Q: The target is a DUF937 domain-containing protein from Anaerolineae.

Target sequence: MDLHTVIRQLLPIIQDVIGGALKTSGAGVFGKMREVGSLAGFLRSAPQVFAGSELIKGLVSSLGDLDFSNMDLDDLDTGSVMDEVSNLDDLLSSAGLADEAENVKRFIFGLAENVAAASGSGVFGSGEKVSSDEASYLENLKSTLGL

Starting minibinder: DRLRDERRARLRREVRRAIREARRRSTDVDTRLFFSLALSFSDDELDEFIDAFIAYLRGEGDPEVVRFFRNFLRRLAEVDLDGDFAAAFRRYLQ

Here is the predicted structure of the unmutated complex.
């Protein structure tokens, strides 16, 4: 299977994972934008952290194609996000990329972690309640990923 | 009231247009994500954004709001849209 085809299949899952982290942060409009904007460091470091993975390099370069304009975070079901994530092993195995599964899972978790790390500060911060919901989201995601 | 609503609706369209163009021009992945999220705002969310930017332009924002909009404008400046964006607000406030 062409690597671009696999990336196209992974991007919707990644978008929903990021969406779940944004939703559970409880941040307002500006907080959510700050949380997404904070991914810059993680994305710059990812090719080094996942050295030798052409799949992760391709994912990093393609994340700019994500389109949140039609996503309603209030309606996003984090259980459905976990269902999508639970299919990763089958998706990667069917593409002949089972050996990339650990990289993909750690990359996806890193995205959610970095969004969560940016939450809870200043006027745009999420506060303590959002921190608890976001911690639960991250724990569920980690478990579903098998990390 | 109706004229105010029409002026605000026009500003919303101008803001969305500028953000969409800024995203299209941006090659930086995190900046594209940043603007993509902004395009997901409802009218109510965009009004909150608009009101905060007006306060920023008047020197009335909290330090964190000021820092947010400085970063927002920096990202627009990288694609030569910060001037057009601010001009839309100055026209609205006239």
């Amino acid at each position: 299977m062409d690597l671009h085809t696999v990336i196209r299949q992974l991007l919707p899952i990644i978008q929903d994972v990021i969406g779940g982290a944004l939703k559970t942060s409880g941040a307002g409009v500006f907080g959510k934008m700050r949380e997404v904007g904070s991914l810059a460091g993680f994305l710059r470091s990812a090719p080094q952290v996942f050295a030798g993975s052409e799949l992760i390099k391709g994912l990093v370069s393609s994340l700019g194609d994500l389109d949140f304009s039609n996503m309603d975070l209030d309606d996003l079901d984090t259980g459905s996000v976990m269902d999508e994530v639970s299919n990763l092993d089958d998706l990667l195995s069917s593409a002949g990329l089972a050996d990339e599964a650990e990289n993909v899972k750690r990359f996806i978790f890193g995205l959610a972690e970095n969004v969560a790390a940016a939450s809870g500060s200043g006027v745009f911060g999420s506060g303590e309640k959002v921190s608890s919901d976001e911690a639960s989201y991250l724990e569920n995601l980690k478990s579903t990923l098998g990390l | 009231d109706r004229l105010r609503d029409e002026r605000r609706a026009r500003l919303r369209r101008e803001v969305r247009r500028a953000i969409r163009e800024a995203r299209r021009r941006s090659t930086d992945v995190d900046t594209r994500l940043f603007f993509s999220l902004a395009l997901s705002f409802s009218d109510d969310e965009l009004d909150e954004f608009i009101d905060a930017f007006i306060a920023y332009l008047r020197g009335e924002g909290d330090p964190e709001v000021v820092r947010f909009f400085r970063n927002f404008l920096r990202r627009l400046a990288e694609v030569d849209l910060d001037g057009d964006f601010a001009a839309a607000f100055r026209r609205y406030l006239q």

All structures and outcomes here are computed predictions, not laboratory measurements. What does the binder mutation R32→N do?

A: It is expected to hurt. The binder's R32, on helix 2, forms a salt bridge with target D65 and a hydrogen bond to the backbone of target G64. Asparagine, shorter and neutral, still rests against G64 but makes neither bond, which probably explains the setback. The starting design remains the incumbent, the best so far and the base for the next candidate.

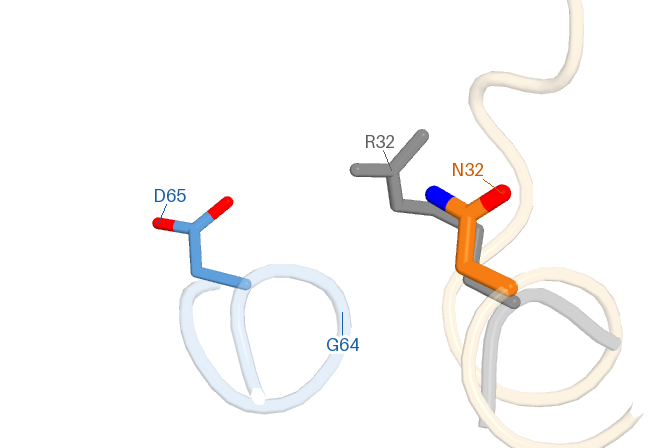
R32→N beside target G64 and D65, with the old side chain gray, the new one orange and target residues blue. Only one of the repeated predictions is pictured each time, with dashes for its possible hydrogen bonds; the text follows the consensus of the predictions, so the two can differ.

Q: How about S36→A + L37→M + A38→G + A52→G?

A: This candidate is predicted to bind more tightly and becomes the incumbent. Binder position 36 trades hydrogen bonds to the backbone of target L66 and F68 for nonpolar contact with that F68. Methionine at 37 keeps leucine's contacts with target K32, M33, V36 and F68, and reaches M71 in place of L22. The new glycines only graze target M33 and F30, while binder E45 gains a salt bridge to target K32. The mutations arrive together, so none can take the credit alone.

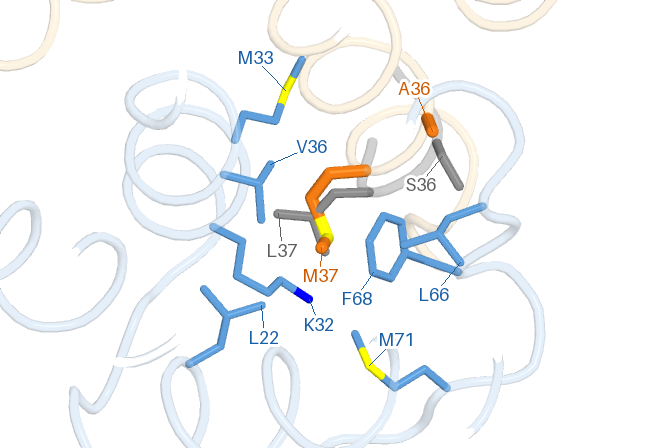
L37→M and S36→A among target L22, K32, M33, V36, L66, F68 and M71.

Q: With those in place, what does M37→Q do?

A: It is expected to hurt badly, so methionine stays. Glutamine still lies against target K32, M33 and V36 but loses F68 and M71, and binder L33 also parts from target F68. The two side chains are similar in length, which suggests that the trouble is a polar amide in a largely hydrophobic pocket.

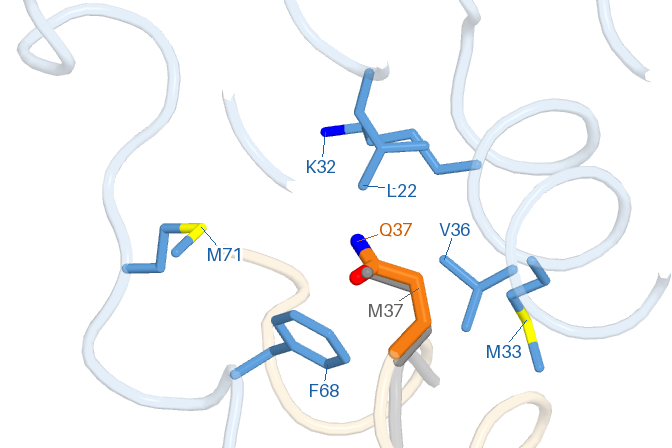
M37→Q with target L22, K32, M33, V36, F68 and M71.

Q: And V29→L + D30→V + A36→L + E45→W?

A: That candidate is predicted to bind far more weakly and is dropped. Leucine at 36 adds contact with target L66 and D67, but binder L33 loses target L63 and L66, and position 29 also loses L63. Tryptophan at 45 leans on target V29 and K32 but cannot form the salt bridge. The added bulk may disturb how helix 2 sits, though no single cause is isolated.

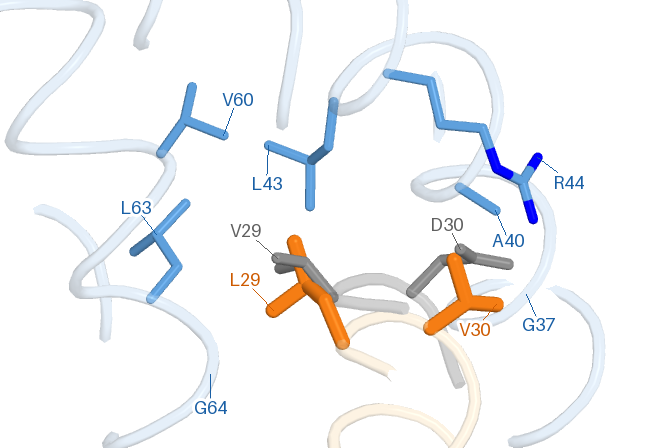
V29→L and D30→V near target A40, L43, R44, V60 and L63.

Q: What happens with F49→Y?

A: The prediction is much weaker binding, and phenylalanine is kept. Binder F49, on helix 3, touches target V29 and M33, whereas tyrosine holds only V29. Contacts with target L43, M71 and F30 disappear elsewhere. Tyrosine adds just a hydroxyl, so a likely explanation is that this nonpolar spot lacks the room or the hydrogen-bond partner for it.

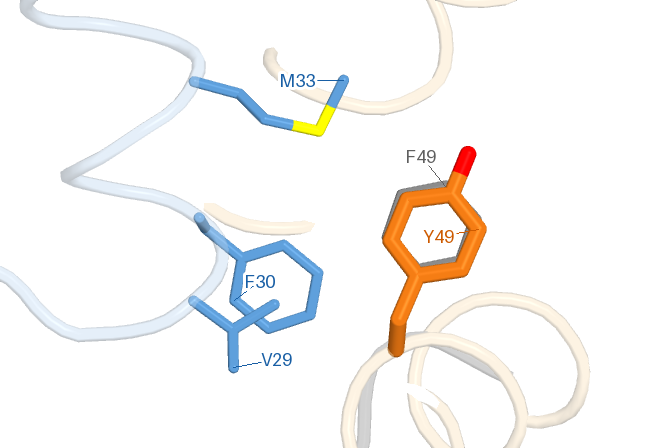
F49→Y beside target V29, F30 and M33.

Q: How does D30→Q + L33→M + G38→Y + S40→F fare?

A: It is expected to hurt a great deal, and the incumbent stands. Phenylalanine at 40 extends beyond target F68 to L22, M71 and L73. However, position 33 gives up target V36, L63, L66 and F68 for L39 alone. The tyrosine finds no steady partner, and the glutamine stays by target A40. New hydrophobic contact in one place apparently fails to offset the losses in another.

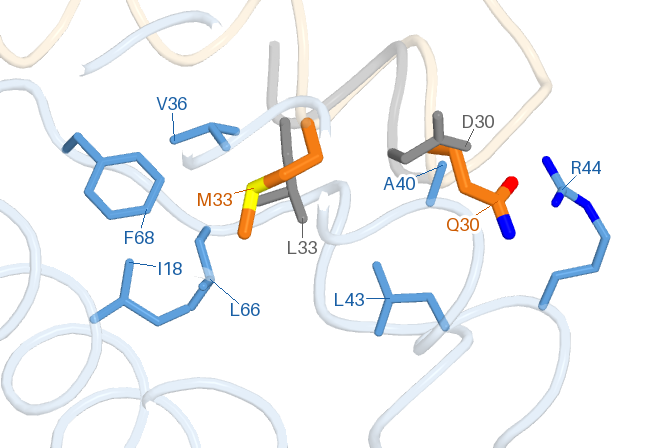
L33→M and D30→Q among target V36, A40, L43, L66 and F68.

Q: What about R7→E + F34→Y + E48→R + R67→E?

A: Predicted binding is about the same, so these are not carried forward. Tyrosine at 34 meets target M33 and G37 just as phenylalanine does. Position 48 loosens its contact with target V29, position 67 loses a faint touch on target V123, and position 7 has no steady target contact either way. In this combination at least, an added hydroxyl seems tolerable at 34, unlike at 49.

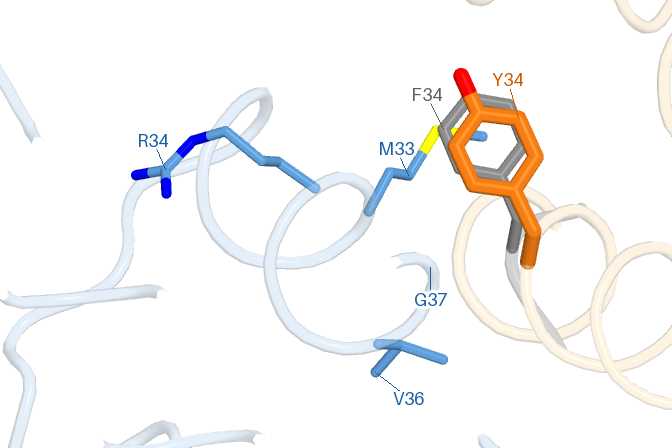
F34→Y next to target M33, R34, V36 and G37.

Q: And D30→F + F49→G + G52→M + F72→Y?

A: This set is predicted to bind much more weakly and is discarded. Glycine at 49 removes the ring that lies against target V29 and M33, and tyrosine at 72 only skims that methionine. Methionine at 52 gains contact with target F30, while position 30 still meets target A40. Uncovering target M33 is a plausible cost, although the other changes may contribute.

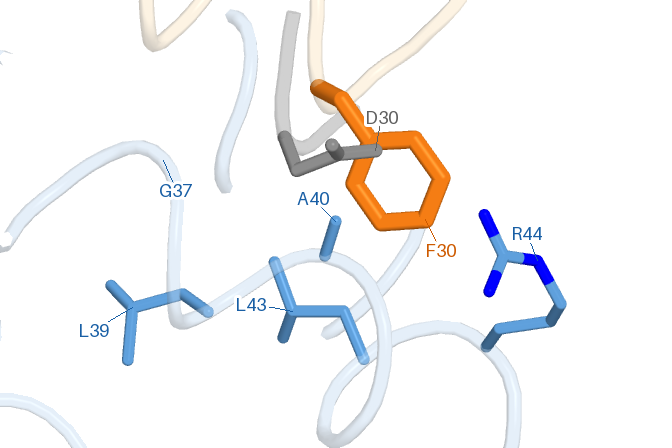
D30→F near target G37, L39, A40, L43 and R44.

Q: What comes of R32→K + A36→V + F68→L + F69→L?

A: Together they are expected to hurt severely, leaving the incumbent in place. Lysine keeps the positive charge at 32 but not the salt bridge to target D65. Valine at 36 picks up target L66, while binder L33 loses both that residue and target L63. On helix 4, both leucines still touch target F30, but position 68 shifts from target M33 to R34. Even conservative swaps can alter reach and shape.

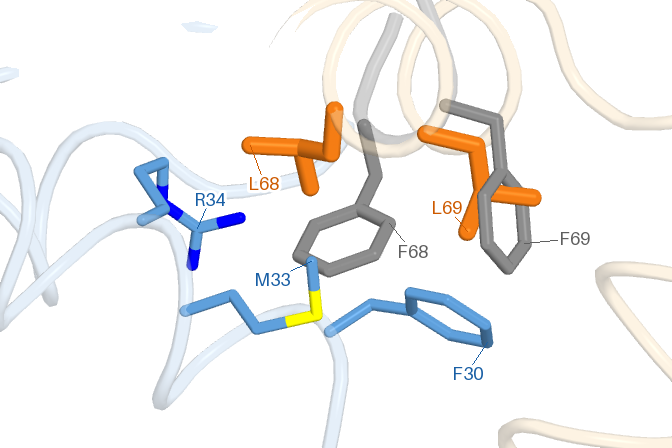
F68→L and F69→L with target F30, M33 and R34.

Q: What does R32→H do?

A: It is predicted to bind more weakly, so arginine stays. Histidine keeps contact with target G64 and even hydrogen-bonds to its backbone, but the salt bridge to target D65 is gone. Asparagine loses the same bridge, which points to arginine's combination of length and charge as the useful feature.

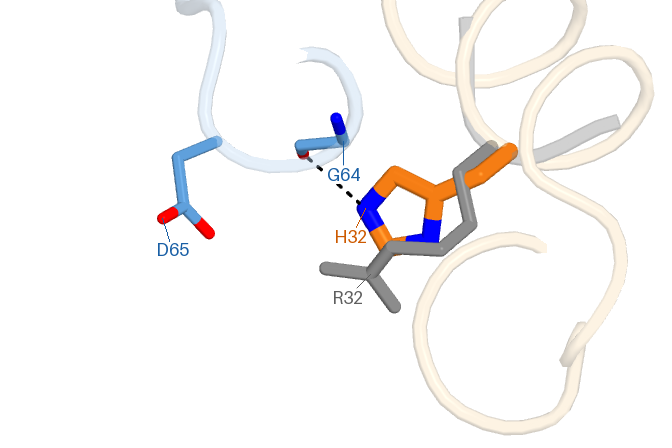
R32→H beside target G64 and D65.

Q: How about R23→K + G38→F + F49→L + F68→L?

A: Far weaker binding is predicted, and none is kept. Lysine at 23 retains the hydrogen bond to the backbone of target G64 but not L66. Phenylalanine at 38 settles against target M33, while binder positions 34 and 49 lose it. Leucine at 68 keeps target F30 and M33 and adds R34. The new ring may crowd out its neighbors, or the smaller leucines may fit less well.

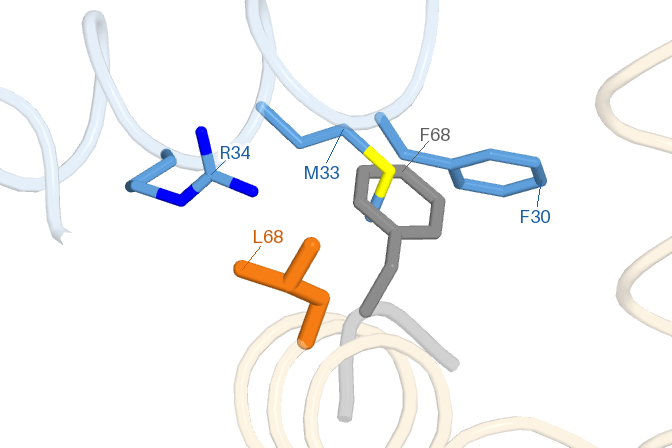
F68→L against target F30, M33 and R34.

Q: And R23→K + L33→R + A36→L + F68→L?

A: These are expected to hurt greatly and are set aside. Arginine at 33 leaves the hydrophobic cluster of target V36, L63, L66 and F68, instead touching L43 and hydrogen-bonding to the backbone of V60. Lysine at 23 bonds only to target L66, while positions 36 and 68 keep their partners. A charged group probably suits that cluster poorly, but this candidate does not isolate the effect.

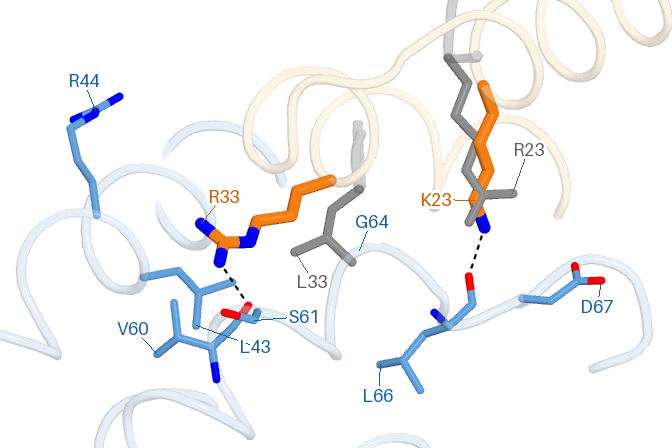
L33→R and R23→K near target L43, V60, G64 and L66.

Q: What is the outcome for A36→F + L39→Q + E45→K + R67→L?

A: It is predicted to bind far more weakly, and the incumbent holds. The binder cannot be placed reliably on the target, so there are no new contacts to interpret. In the incumbent, A36 sits against target F68 and E45 pairs with target K32. A large ring might clash at the first site and lysine be repelled at the second, but that is conjecture.

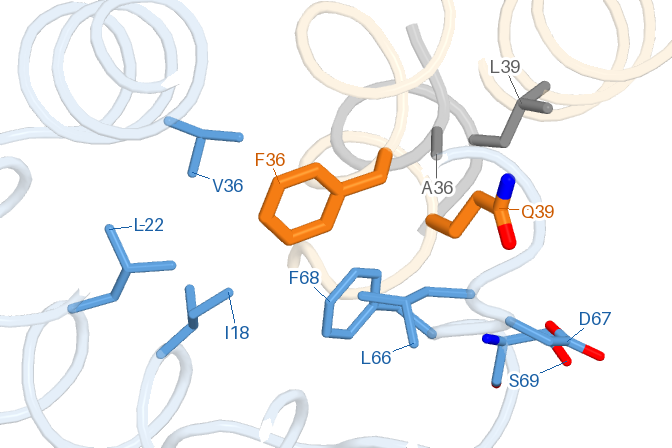
A36→F and L39→Q with target L22, V36, L66, D67, F68 and S69.

Q: What about R23→E?

A: It is expected to make little difference, and arginine is retained. Binder R23, on helix 1, hydrogen-bonds to the backbone of target G64 and L66 and rests against D65, whereas glutamate merely brushes G64 and L66. The contacts do not explain why losing these bonds costs so little.

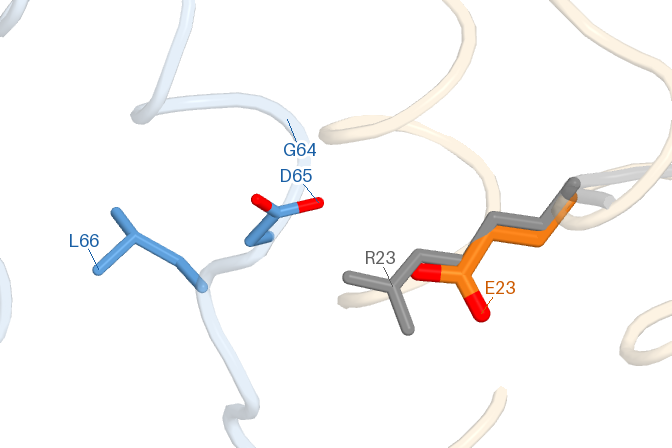
R23→E beside target G64, D65 and L66.

Q: How does D30→G fare?

A: It is expected to help, and this candidate becomes the incumbent. Aspartate sits against target A40, while glycine lightly touches G37, A40 and L43. Binder D28 gains a salt bridge to target R44, although binder M37 loses target V36 and M71. Removing a carboxylate from a mostly nonpolar patch may let helix 2 sit more comfortably, and the new bridge may contribute.

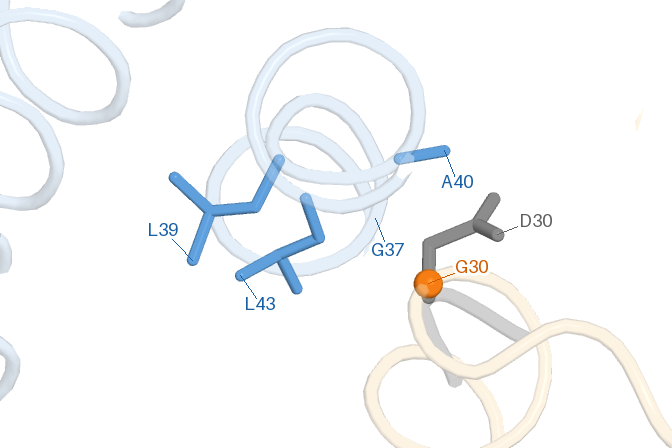
D30→G near target G37, L39, A40 and L43.

Q: From there, what does R67→Q do?

A: Predicted binding is essentially unchanged, so the incumbent stays. Arginine at 67 only skims target S121, and glutamine makes similarly faint contact with target V123. That fits a position on the rim of the interface.

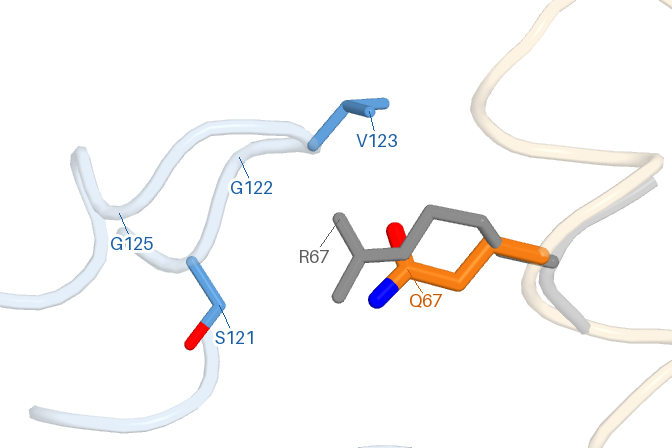
R67→Q near target S121, G122, V123 and G125.

Q: Which design is best overall?

A: The one carrying D30→G + S36→A + L37→M + A38→G + A52→G. It is predicted to bind far more tightly than the start, and its interface is modelled with confidence.

Final sequence: DRLRDERRARLRREVRRAIREARRRSTDVGTRLFFAMGLSFSDDELDEFIDGFIAYLRGEGDPEVVRFFRNFLRRLAEVDLDGDFAAAFRRYLQ

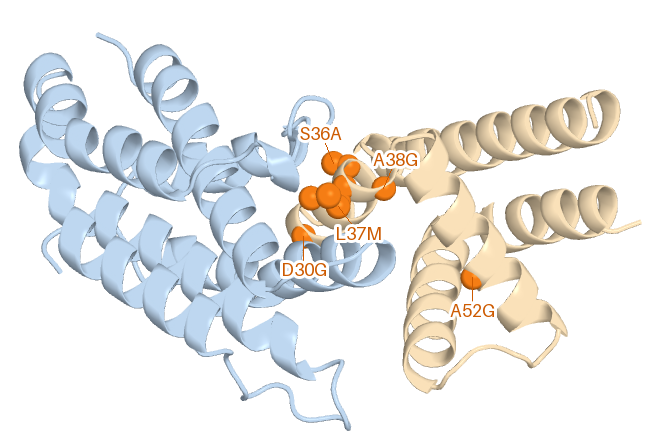
The final complex, with the target pale blue, the binder pale orange and side chains that differ from the start as orange spheres.

Q: So what does this target want from a binder?

A: The predictions favor closely fitted hydrophobic contact. On binder helix 2, L33 lies among target V36, L63, L66 and F68, and M37 spans target M33 and F68. Binder phenylalanines 34, 41, 49, 68, 69 and 72 cover the patch formed by target V29, F30 and M33. The clearest evidence is at binder 37 and 49, where a single, more polar replacement is expected to hurt badly.

Around that core, they favor binder R32 paired with target D65. Binder E45 and D28 also form salt bridges, to target K32 and R44, though neither is mutated alone. Binder positions 23 and 67 appear tolerant.

They also favor small residues: glycine at binder 30 and, on evidence from grouped mutations only, alanine at 36 and glycine at 38 and 52. Every combination that enlarges these positions is predicted to bind far more weakly. The things to avoid are therefore bulk at those sites, polar groups at 37, 49 and probably 33, and loss of the salt bridge at 32.